# An antibody Fv against the bacterial ribosomal silencing factor RsfS

Target (residues unprefixed): MEGAILARRIVDLLADRQAEDILLLDIGKVTLFADYFVIASAETTRQMRALCDALDSELAKDGITPYGREGEPDSGWILLDLGDVIVHIFAPDERNFYDLEGLYRAATPVVRIQ

Starting Fv (heavy chain H:, light chain L:, each numbered sequentially): VH: DVQLQESGPSLVKPSQTLSLTCSVTGDFIILDVWSWIRKFPGNRLEYMGYVYWGGSSYYNPSLKSRISITRDTSKNQYYLDLNSVTTEDTATYYCANLDQGYWGQGTLVTVSA VL: DIVLTQSPATLSVTPGNSVSLSCRASQSIDDDVHWYQQKSHESPRLLIKFASQLESGIPSRFSGSGSGTDFTLSINSVETEDFGMYFCQQTKGNTLTFGGGTKLEIK

Computed backbone of the complex, before any changes:
């Protein structure tokens, strides 16, 4: 699946599952190593777990296995490495603390869903 | 500001493992991709490999049988292990964030009996 | 592997004059070429990303151009602080490679 198509599908899945403040960034001219970030917030550990489970289930249906994964729902930050697309799901405090959007402020926003 | 600092031995004997640490301040290593590069006598640069956002590593195929790059996000450090070194591995070793253009100062490692 | 050939190997210039440094790729690499400066006893410093994107903090006398296989780093009105080694690097291939470098020295 092409990176742009995969990234938009992840955005849709997160939006359907009530993830908050979803941001799709085109990082292909900022980093040498990937094309898109998808960044979203989950208000509770329960919601973060549900989002991770939904992503795992839907990606498996498409035959997509992540290259890597970091974090757990109770840590407040989950990272899924899908190759050209890197998915970040944060608890709100962790999102503000790490400020990934600020670090990648030169990237082009493609989609923002409040 | 982001700073990178290599540490490890400056002298390694042939056939041993060269082990280096890169300590990073001013950035969380989980947020970026982190590389090892070396510069041989004669100014030739060789890209060795990197550790990716998800914790996976990529290696230059010429080194793949002997190289390992790992990280410890709790210490904000990442590592180079190069096995079975020879005198041809004598070089200045750099840790780097290639996307942001940050490099460590480099550490000269000499491989000699 | 994609081979990057830099020319000339050494370029002597009087401060105040302008220069161009060449990097040629063995196959098309689109605009996936990046330029570094390395002065004696210093680490490489990123100047240009993606052929032409000047990095923050780099003087505007530096510029990059080209696409495909032929790339140029230009320095308008060379200053004494500009002397040192210049490397191109490509990121199109699965293995990142560097050019052999151009030494910029005072004439």
């Amino acid at each position: 699946m092409e990176g742009a198509i995969l990234a938009r599908r992840i955005v849709d899945l997160l939006a359907d599952r009530q993830a908050e403040d979803i941001l799709l960034l085109d990082i292909g001219k900022v980093t040498l190593f990937a094309d898109y970030f998808v960044i979203a917030s989950a208000e509770t550990t329960r919601q973060m777990r549900a989002l991770c489970d939904a992503l795992d289930s839907e990606l498996a249906k498409d035959g997509i296995t992540p290259y890597g994964r970091e974090g757990e729902p109770d840590s407040g930050w989950i990272l899924l490495d899908l190759g050209d697309v890197i998915v970040h799901i944060f608890a709100p405090d962790e999102r503000n603390f790490y400020d990934l959007e600020g670090l990648y402020r030169a990237a082009t926003p493609v989609v923002r869903i409040q | 500001d982001v700073q990178l600092q290599e540490s490890g031995p400056s002298l390694v004997k042939p056939s041993q493992t060269l082990s280096l640490t890169c300590s990073v301040t001013g950035d969380f290593i989980i947020l970026d991709v982190w590389s090892w590069i070396r510069k041989f006598p004669g100014n030739r640069l060789e890209y060795m490999g990197y550790v990716y956002w998800g914790g996976s590593s990529y290696y230059n195929p010429s080194l793949k049988s002997r190289i390992s790059i790992t990280r410890d996000t709790s210490k904000n450090q990442y590592y180079l292990d190069l096995n079975s070194v020879t005198t041809e591995d004598t070089a200045t070793y750099y840790c780097a964030n290639l996307d942001q253009g940050y490099w460590g100062q480099g550490t000269l490692v000499t491989v000699s009996a | 592997d994609i081979v990057l050939t830099q020319s000339p190997a050494t370029l002597s210039v009087t401060p105040g004059n302008s220069v161009s440094l060449s990097c040629r790729a063995s196959q098309s690499i689109d605009d996936d070429v990046h330029w570094y400066q390395q002065k004696s006893h210093e680490s490489p410093r990123l100047l240009i990303k993606f052929a032409s994107q000047l990095e923050s903090g780099i003087p505007s006398r530096f510029s990059g151009s080209g696409s495909g296989t032929d790339f140029t780093l230009s320095i308008n009105s060379v200053e004494t602080e500009d002397f040192g080694m210049y490397f191109c690097q490509q990121t199109k291939g699965n293995t990142l490679t560097f050019g052999g470098g151009t030494k910029l020295e005072i004439k």

All structures and outcomes here were predicted by a model, not measured, and real binding may differ.

## The heavy-chain loops

The first variant, H:aspartate 32 to glutamine (CDR-H1) with H:tyrosine 52 to serine (CDR-H2), was predicted to be highly favorable for binding and became the current lead. H:Gln32 traded a hydrogen bond to Tyr104 for contact with Leu103. H:Ser52 gave up the tyrosine's backbone hydrogen bonds and packing, but both it and H:Ser56 now hydrogen-bonded to Asp81. Small hydroxyl side chains may suit that carboxylate, though neither mutation was tested alone.

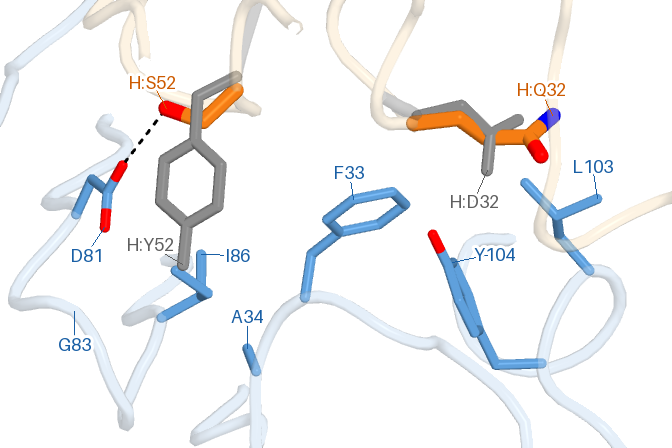
H:Tyr52 to serine and H:Asp32 to glutamine near Phe33, Asp81, Leu103 and Tyr104, with old side chains gray, new ones orange and target residues blue. Each close-up shows one of several predicted models, with close polar atoms joined by dashes; some don't hold up in repeat predictions, and the text doesn't count them.

With H:phenylalanine 28 to glutamine, H:serine 56 to methionine, H:aspartate 99 to lysine and L:aspartate 31 to alanine, the current lead was expected to remain by far the better binder. The model could not place this variant reliably. The original residues had supplied aromatic packing, hydrogen bonds to Asp81, Thr31 and the Leu32 backbone, and a salt bridge to Lys29, so several losses could have contributed.

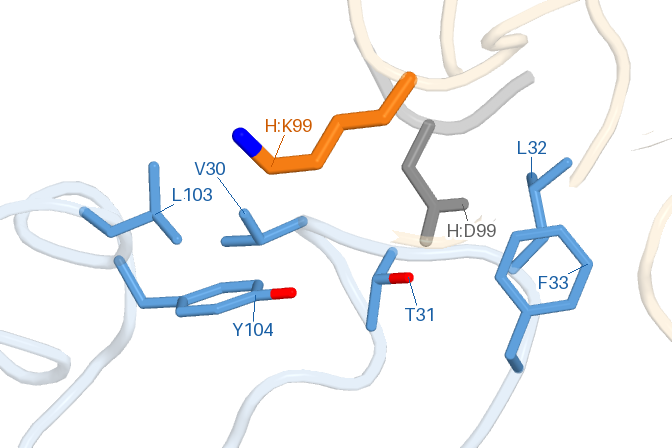
H:Asp99 to lysine, with Thr31, Leu32 and Phe33.

The predicted affinity of H:tryptophan 53 to phenylalanine with L:aspartate 31 to glycine came out behind the current lead. In CDR-H2, H:Phe53 still met Phe33, Ala34, Phe37, Leu79 and Ile86, but it lost Thr31 and had no indole NH to bond with Tyr104. In CDR-L1, glycine removed the Lys29 salt bridge. Either loss could have mattered.

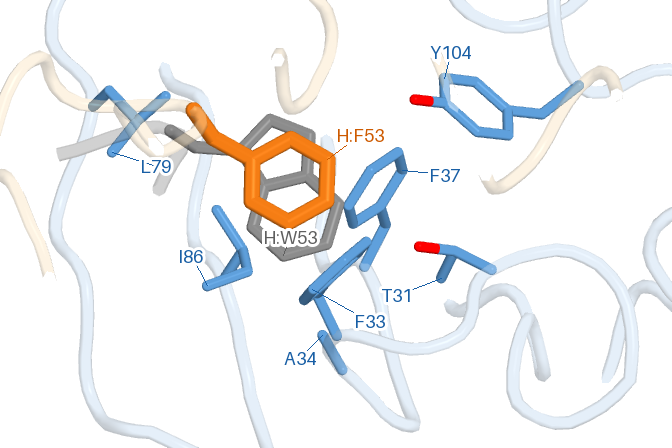
H:Trp53 to phenylalanine among Phe33, Phe37, Leu79, Ile86 and Tyr104.

Combining H:phenylalanine 28 to glutamate, H:leucine 31 to methionine, H:glycine 55 to lysine and H:glutamine 100 to glutamate sent modelled binding sharply down. H:Glu28 lost Phe97 and only grazed Tyr98, while H:Met31 exchanged Leu103 for Phe90 and Tyr98. H:Lys55 stayed marginal to Glu70, and H:Glu100 made no stable contact. New charges without firm partners may have been costly.

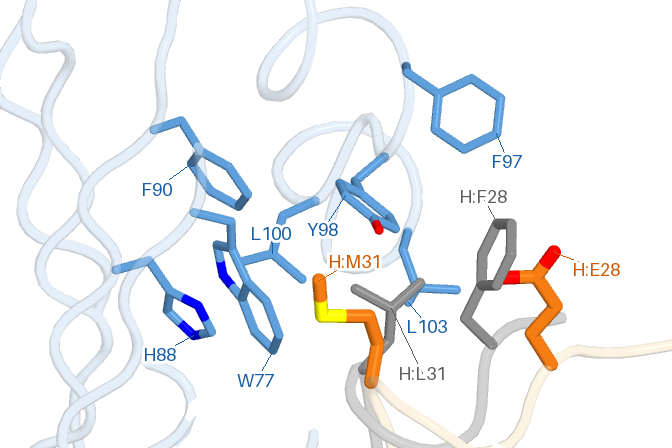
H:Leu31 to methionine and H:Phe28 to glutamate near Trp77, Phe90, Phe97 and Tyr98.

Together, H:tyrosine 50 to asparagine, H:serine 56 to isoleucine, H:tyrosine 58 to phenylalanine and H:aspartate 99 to asparagine greatly weakened predicted affinity. H:Asn50 nearly lost the tyrosine's contact with Phe33, and H:Ile56 touched Asp81 but could not hydrogen-bond to it. H:Phe58 stayed off the target. In CDR-H3, H:Asn99 kept the aspartate's contacts, so the visible damage lay mainly in CDR-H2.

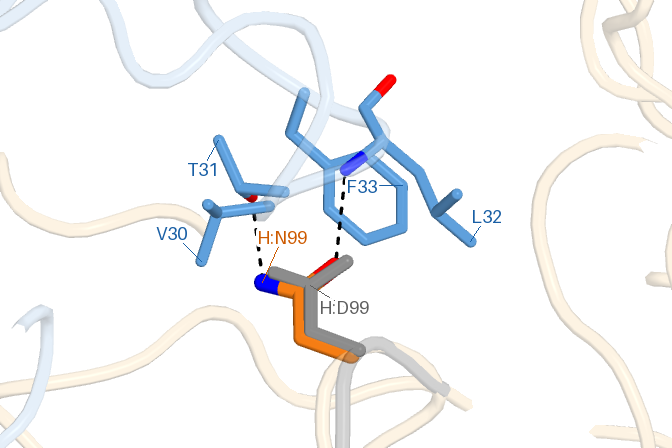
H:Asp99 to asparagine beside Thr31, Leu32 and Phe33.

## The aromatic patch and the Val30 loop

H:leucine 31 to phenylalanine with H:glutamine 100 to tryptophan was computed to be neutral for binding and was not kept. H:Phe31 left Leu103 but added Phe90 and Tyr98 to its contacts with Trp77 and Leu100. In CDR-H3, H:Trp100 lay against Val30 and Tyr104, where glutamine had only brushed Leu103. Losing the bond from H:Ser56 to Asp81 and the contact of H:Ile30 with Glu70 may have offset these gains.

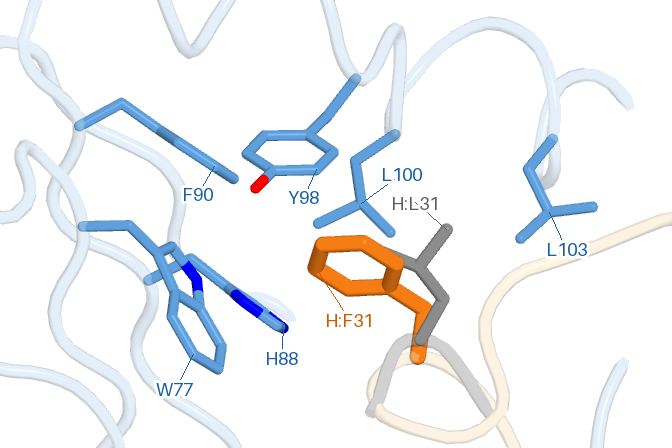
H:Leu31 to phenylalanine among Trp77, Phe90, Tyr98 and Leu100.

Against H:isoleucine 30 to valine, H:glycine 54 to serine, H:aspartate 99 to methionine and L:aspartate 31 to threonine, the current lead was predicted to stay much the stronger binder. H:Val30 lost Glu70. H:Ser54 bonded to Asp81, but H:Ser52 and H:Ser56 no longer did. H:Met99 touched only Val30, abandoning the hydrogen bonds to Thr31 and Leu32, and the Lys29 salt bridge vanished. The combined polar losses probably hurt.

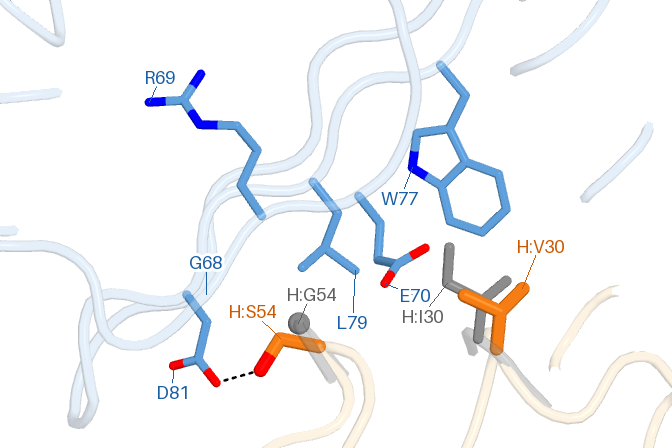
H:Gly54 to serine and H:Ile30 to valine near Gly68, Glu70, Trp77 and Asp81.

With H:leucine 31 to phenylalanine, H:glutamine 100 to tryptophan, L:aspartate 32 to lysine and L:threonine 91 to serine, predicted affinity came out ahead, and this variant became the current lead. The two rings sat much as before, with H:Phe31 also reaching His88. In CDR-L1, L:Lys32 just approached Asp35, where a positive charge may be more welcome than a negative one. In CDR-L3, L:Ser91 kept Leu32, and L:Leu96 gained Phe33. Since the heavy-chain pair alone had been neutral, one or both light-chain mutations apparently tipped the balance.

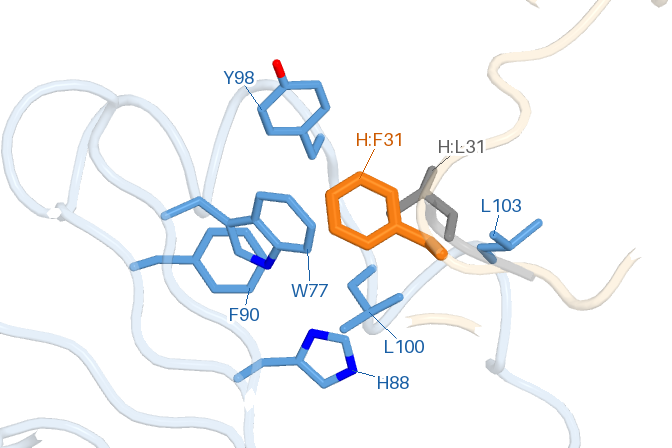
H:Leu31 to phenylalanine with Trp77, His88, Phe90 and Tyr98.

Making H:aspartate 27 to serine, H:glycine 54 to leucine, L:lysine 49 to glutamine and L:serine 91 to leucine lowered computed binding steeply. H:Leu54 pressed against Gly68 through Glu70, Leu79 and Asp81, while H:Ser52 and H:Trp53 lost their hydrogen bonds, suggesting crowding. In the framework, L:Gln49 dropped the bond to the Val30 backbone. H:Ser27 lost only a faint contact, and L:Leu91 still met Leu32.

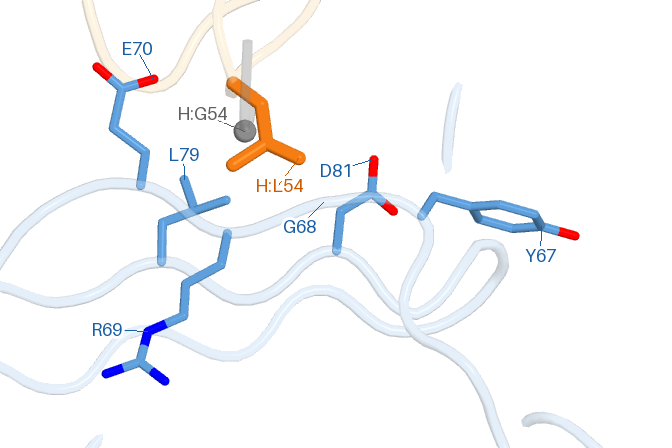
H:Gly54 to leucine against Gly68, Arg69, Glu70, Leu79 and Asp81.

The set of H:phenylalanine 31 to methionine, H:tyrosine 58 to methionine, H:aspartate 99 to asparagine and L:serine 91 to alanine markedly weakened expected affinity. H:Met31 lost His88 and its backbone bond to Tyr104, and H:Trp53 lost its bond to Tyr104 too. A flexible chain may hold this region less firmly than a ring. H:Asn99 lost Phe33, H:Met58 lost a slight touch on Tyr67, and L:Ala91 retained Leu32.

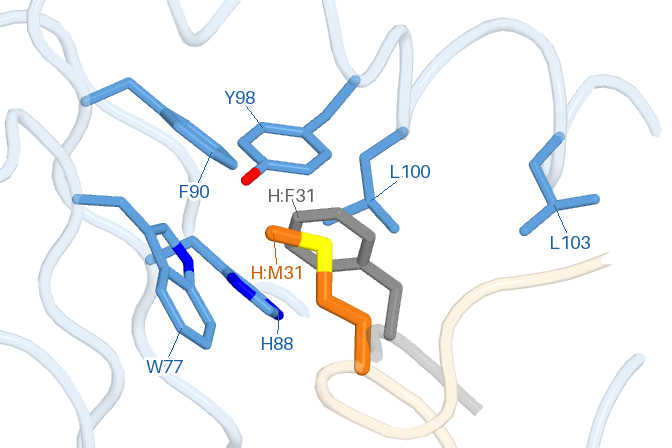
H:Phe31 to methionine among Trp77, His88, Phe90 and Tyr98.

## CDR-H1 and its neighbors

H:phenylalanine 28 to serine with H:serine 57 to alanine was predicted to be neutral for binding, leaving the current lead in place. H:Ser28 gave up Phe97 and Tyr98, while H:57 had no stable contact before or after. The bond from H:Ser52 to Asp81 and the salt bridge from H:Arg71 to Glu70 also disappeared. The contacts did not explain this tolerance, but the H:Phe28 ring seemed dispensable.

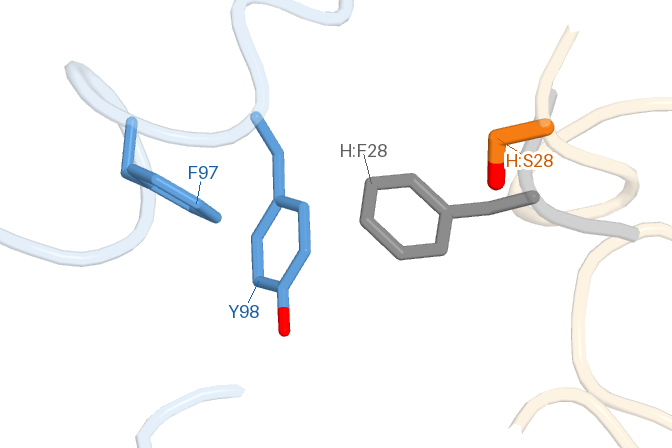
H:Phe28 to serine beside Phe97 and Tyr98.

With H:isoleucine 30 to leucine and L:valine 33 to leucine, the current lead was matched as a predicted binder, and it was retained. H:Leu30 added Trp77 to the existing Tyr98 contact, and L:33 remained away from the target. Either aliphatic isomer appeared to suit this aromatic surface.

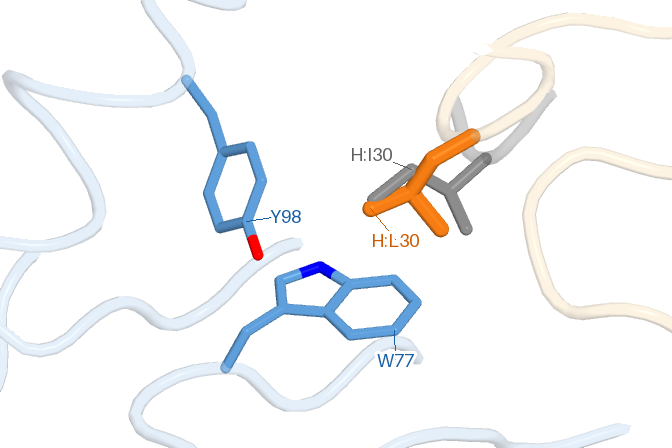
H:Ile30 to leucine beside Trp77 and Tyr98.

The modelled affinity of H:phenylalanine 31 to leucine, H:serine 52 to methionine, H:glycine 54 to aspartate and L:lysine 32 to asparagine came out even, so none was carried forward. H:Leu31 exchanged His88 and Phe90 for Leu103, H:Met52 lost the Asp81 bond, and L:Asn32 lost touch with Asp35. H:Asp54 gained contact with Gly68 and Arg69 but put a like charge near Asp81. The contacts did not readily account for the tie.

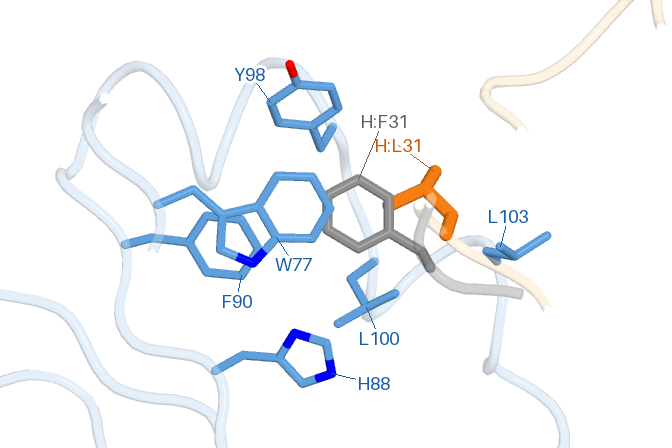
H:Phe31 to leucine with Trp77, Tyr98, Leu100 and Leu103.

Introducing H:phenylalanine 31 to methionine, H:valine 33 to leucine, L:phenylalanine 50 to valine and L:glutamine 53 to aspartate took predicted binding far down. H:Met31 lost His88, Leu100 and the Tyr104 bond, while H:Leu33 kept Phe33. In CDR-L2, L:Val50 no longer reached Lys29 or Leu32, and L:Asp53 formed no salt bridge with Lys29, which glutamine had skimmed. Removing two rings plausibly loosened both chains' hold.

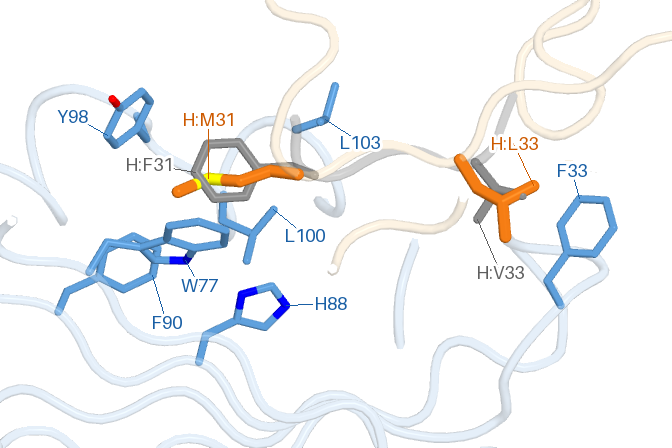
H:Phe31 to methionine and H:Val33 to leucine with Phe33, Trp77, Phe90 and Tyr98.

H:phenylalanine 28 to valine with H:glycine 54 to leucine weakened computed affinity. H:Val28 lost Phe97 and Tyr98, while H:Leu54 again pushed against Arg69, Glu70, Leu79 and Asp81, and H:Ser52 lost its bond. Because serine had been tolerated at H:28, the leucine was the likelier cause.

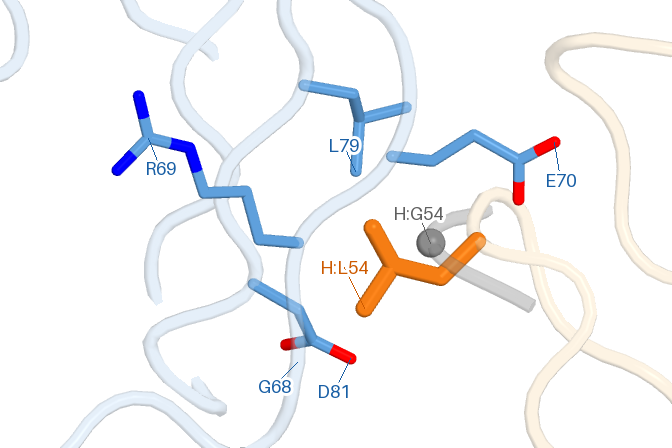
H:Gly54 to leucine near Arg69, Glu70, Leu79 and Asp81.

H:phenylalanine 31 to tyrosine with H:serine 35 to proline was predicted to be strongly unfavorable for binding. H:Tyr31 lost His88 and Phe90 and gained Leu103, perhaps because its hydroxyl fitted poorly in the patch. H:Pro35 met Phe33 more closely than serine had, but proline lacks a backbone NH and may have distorted the end of CDR-H1.

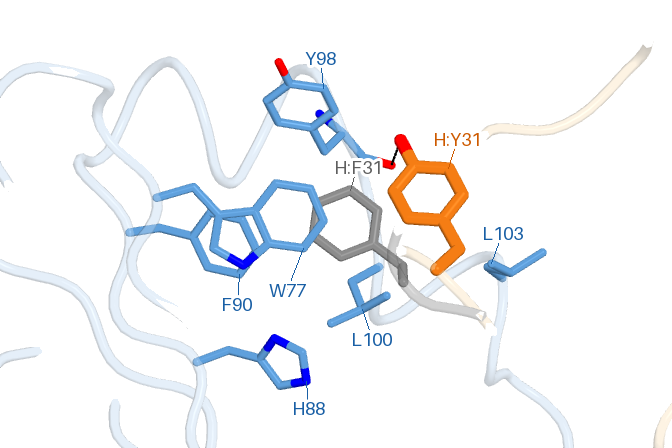
H:Phe31 to tyrosine among Trp77, His88, Phe90 and Leu103.

## What the target wants

The best design was the eighth variant, predicted to bind far better than the start, with a confidently modelled interface. It carried H:Phe31, H:Gln32, H:Ser52, H:Trp100, L:Lys32 and L:Ser91.

Final Fv: VH: DVQLQESGPSLVKPSQTLSLTCSVTGDFIIFQVWSWIRKFPGNRLEYMGYVSWGGSSYYNPSLKSRISITRDTSKNQYYLDLNSVTTEDTATYYCANLDWGYWGQGTLVTVSA VL: DIVLTQSPATLSVTPGNSVSLSCRASQSIDDKVHWYQQKSHESPRLLIKFASQLESGIPSRFSGSGSGTDFTLSINSVETEDFGMYFCQQSKGNTLTFGGGTKLEIK

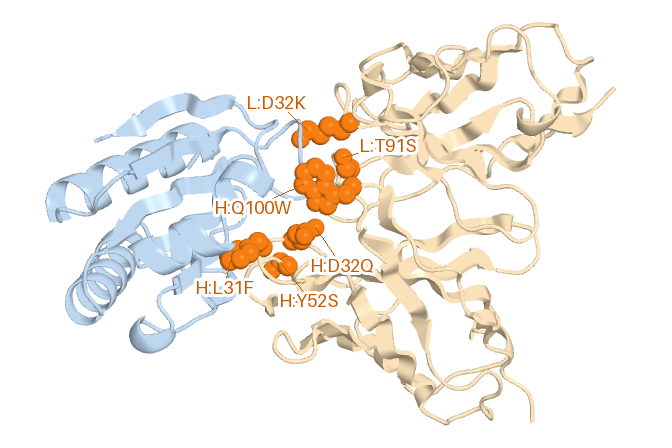
The final complex, with the target pale blue, the binder pale orange and side chains changed from the start as orange spheres.

The predictions favored phenylalanine or leucine at H:31 against Trp77, Tyr98 and Leu100, and tryptophan at H:53 for the hydrophobic patch around Phe37 and a hydrogen bond to Tyr104. The largest gain paired H:Gln32 beside Leu103 with a small H:Ser52 beside Asp81. Along the loop from Lys29 to Phe33, they favored keeping the polar groups of H:Asp99, L:Asp31 and L:Lys49 and the rings of H:Tyr50 and L:Phe50. Lysine at L:32 with serine at L:91 helped in the presence of H:Phe31 and H:Trp100.

The predictions argued against methionine at H:31, leucine at H:54, replacing H:Asp99 or L:Asp31, and combining H:Tyr31 with H:Pro35. There was more latitude at H:28 and H:30. Because every variant carried several mutations, these preferences for individual positions remain inferences.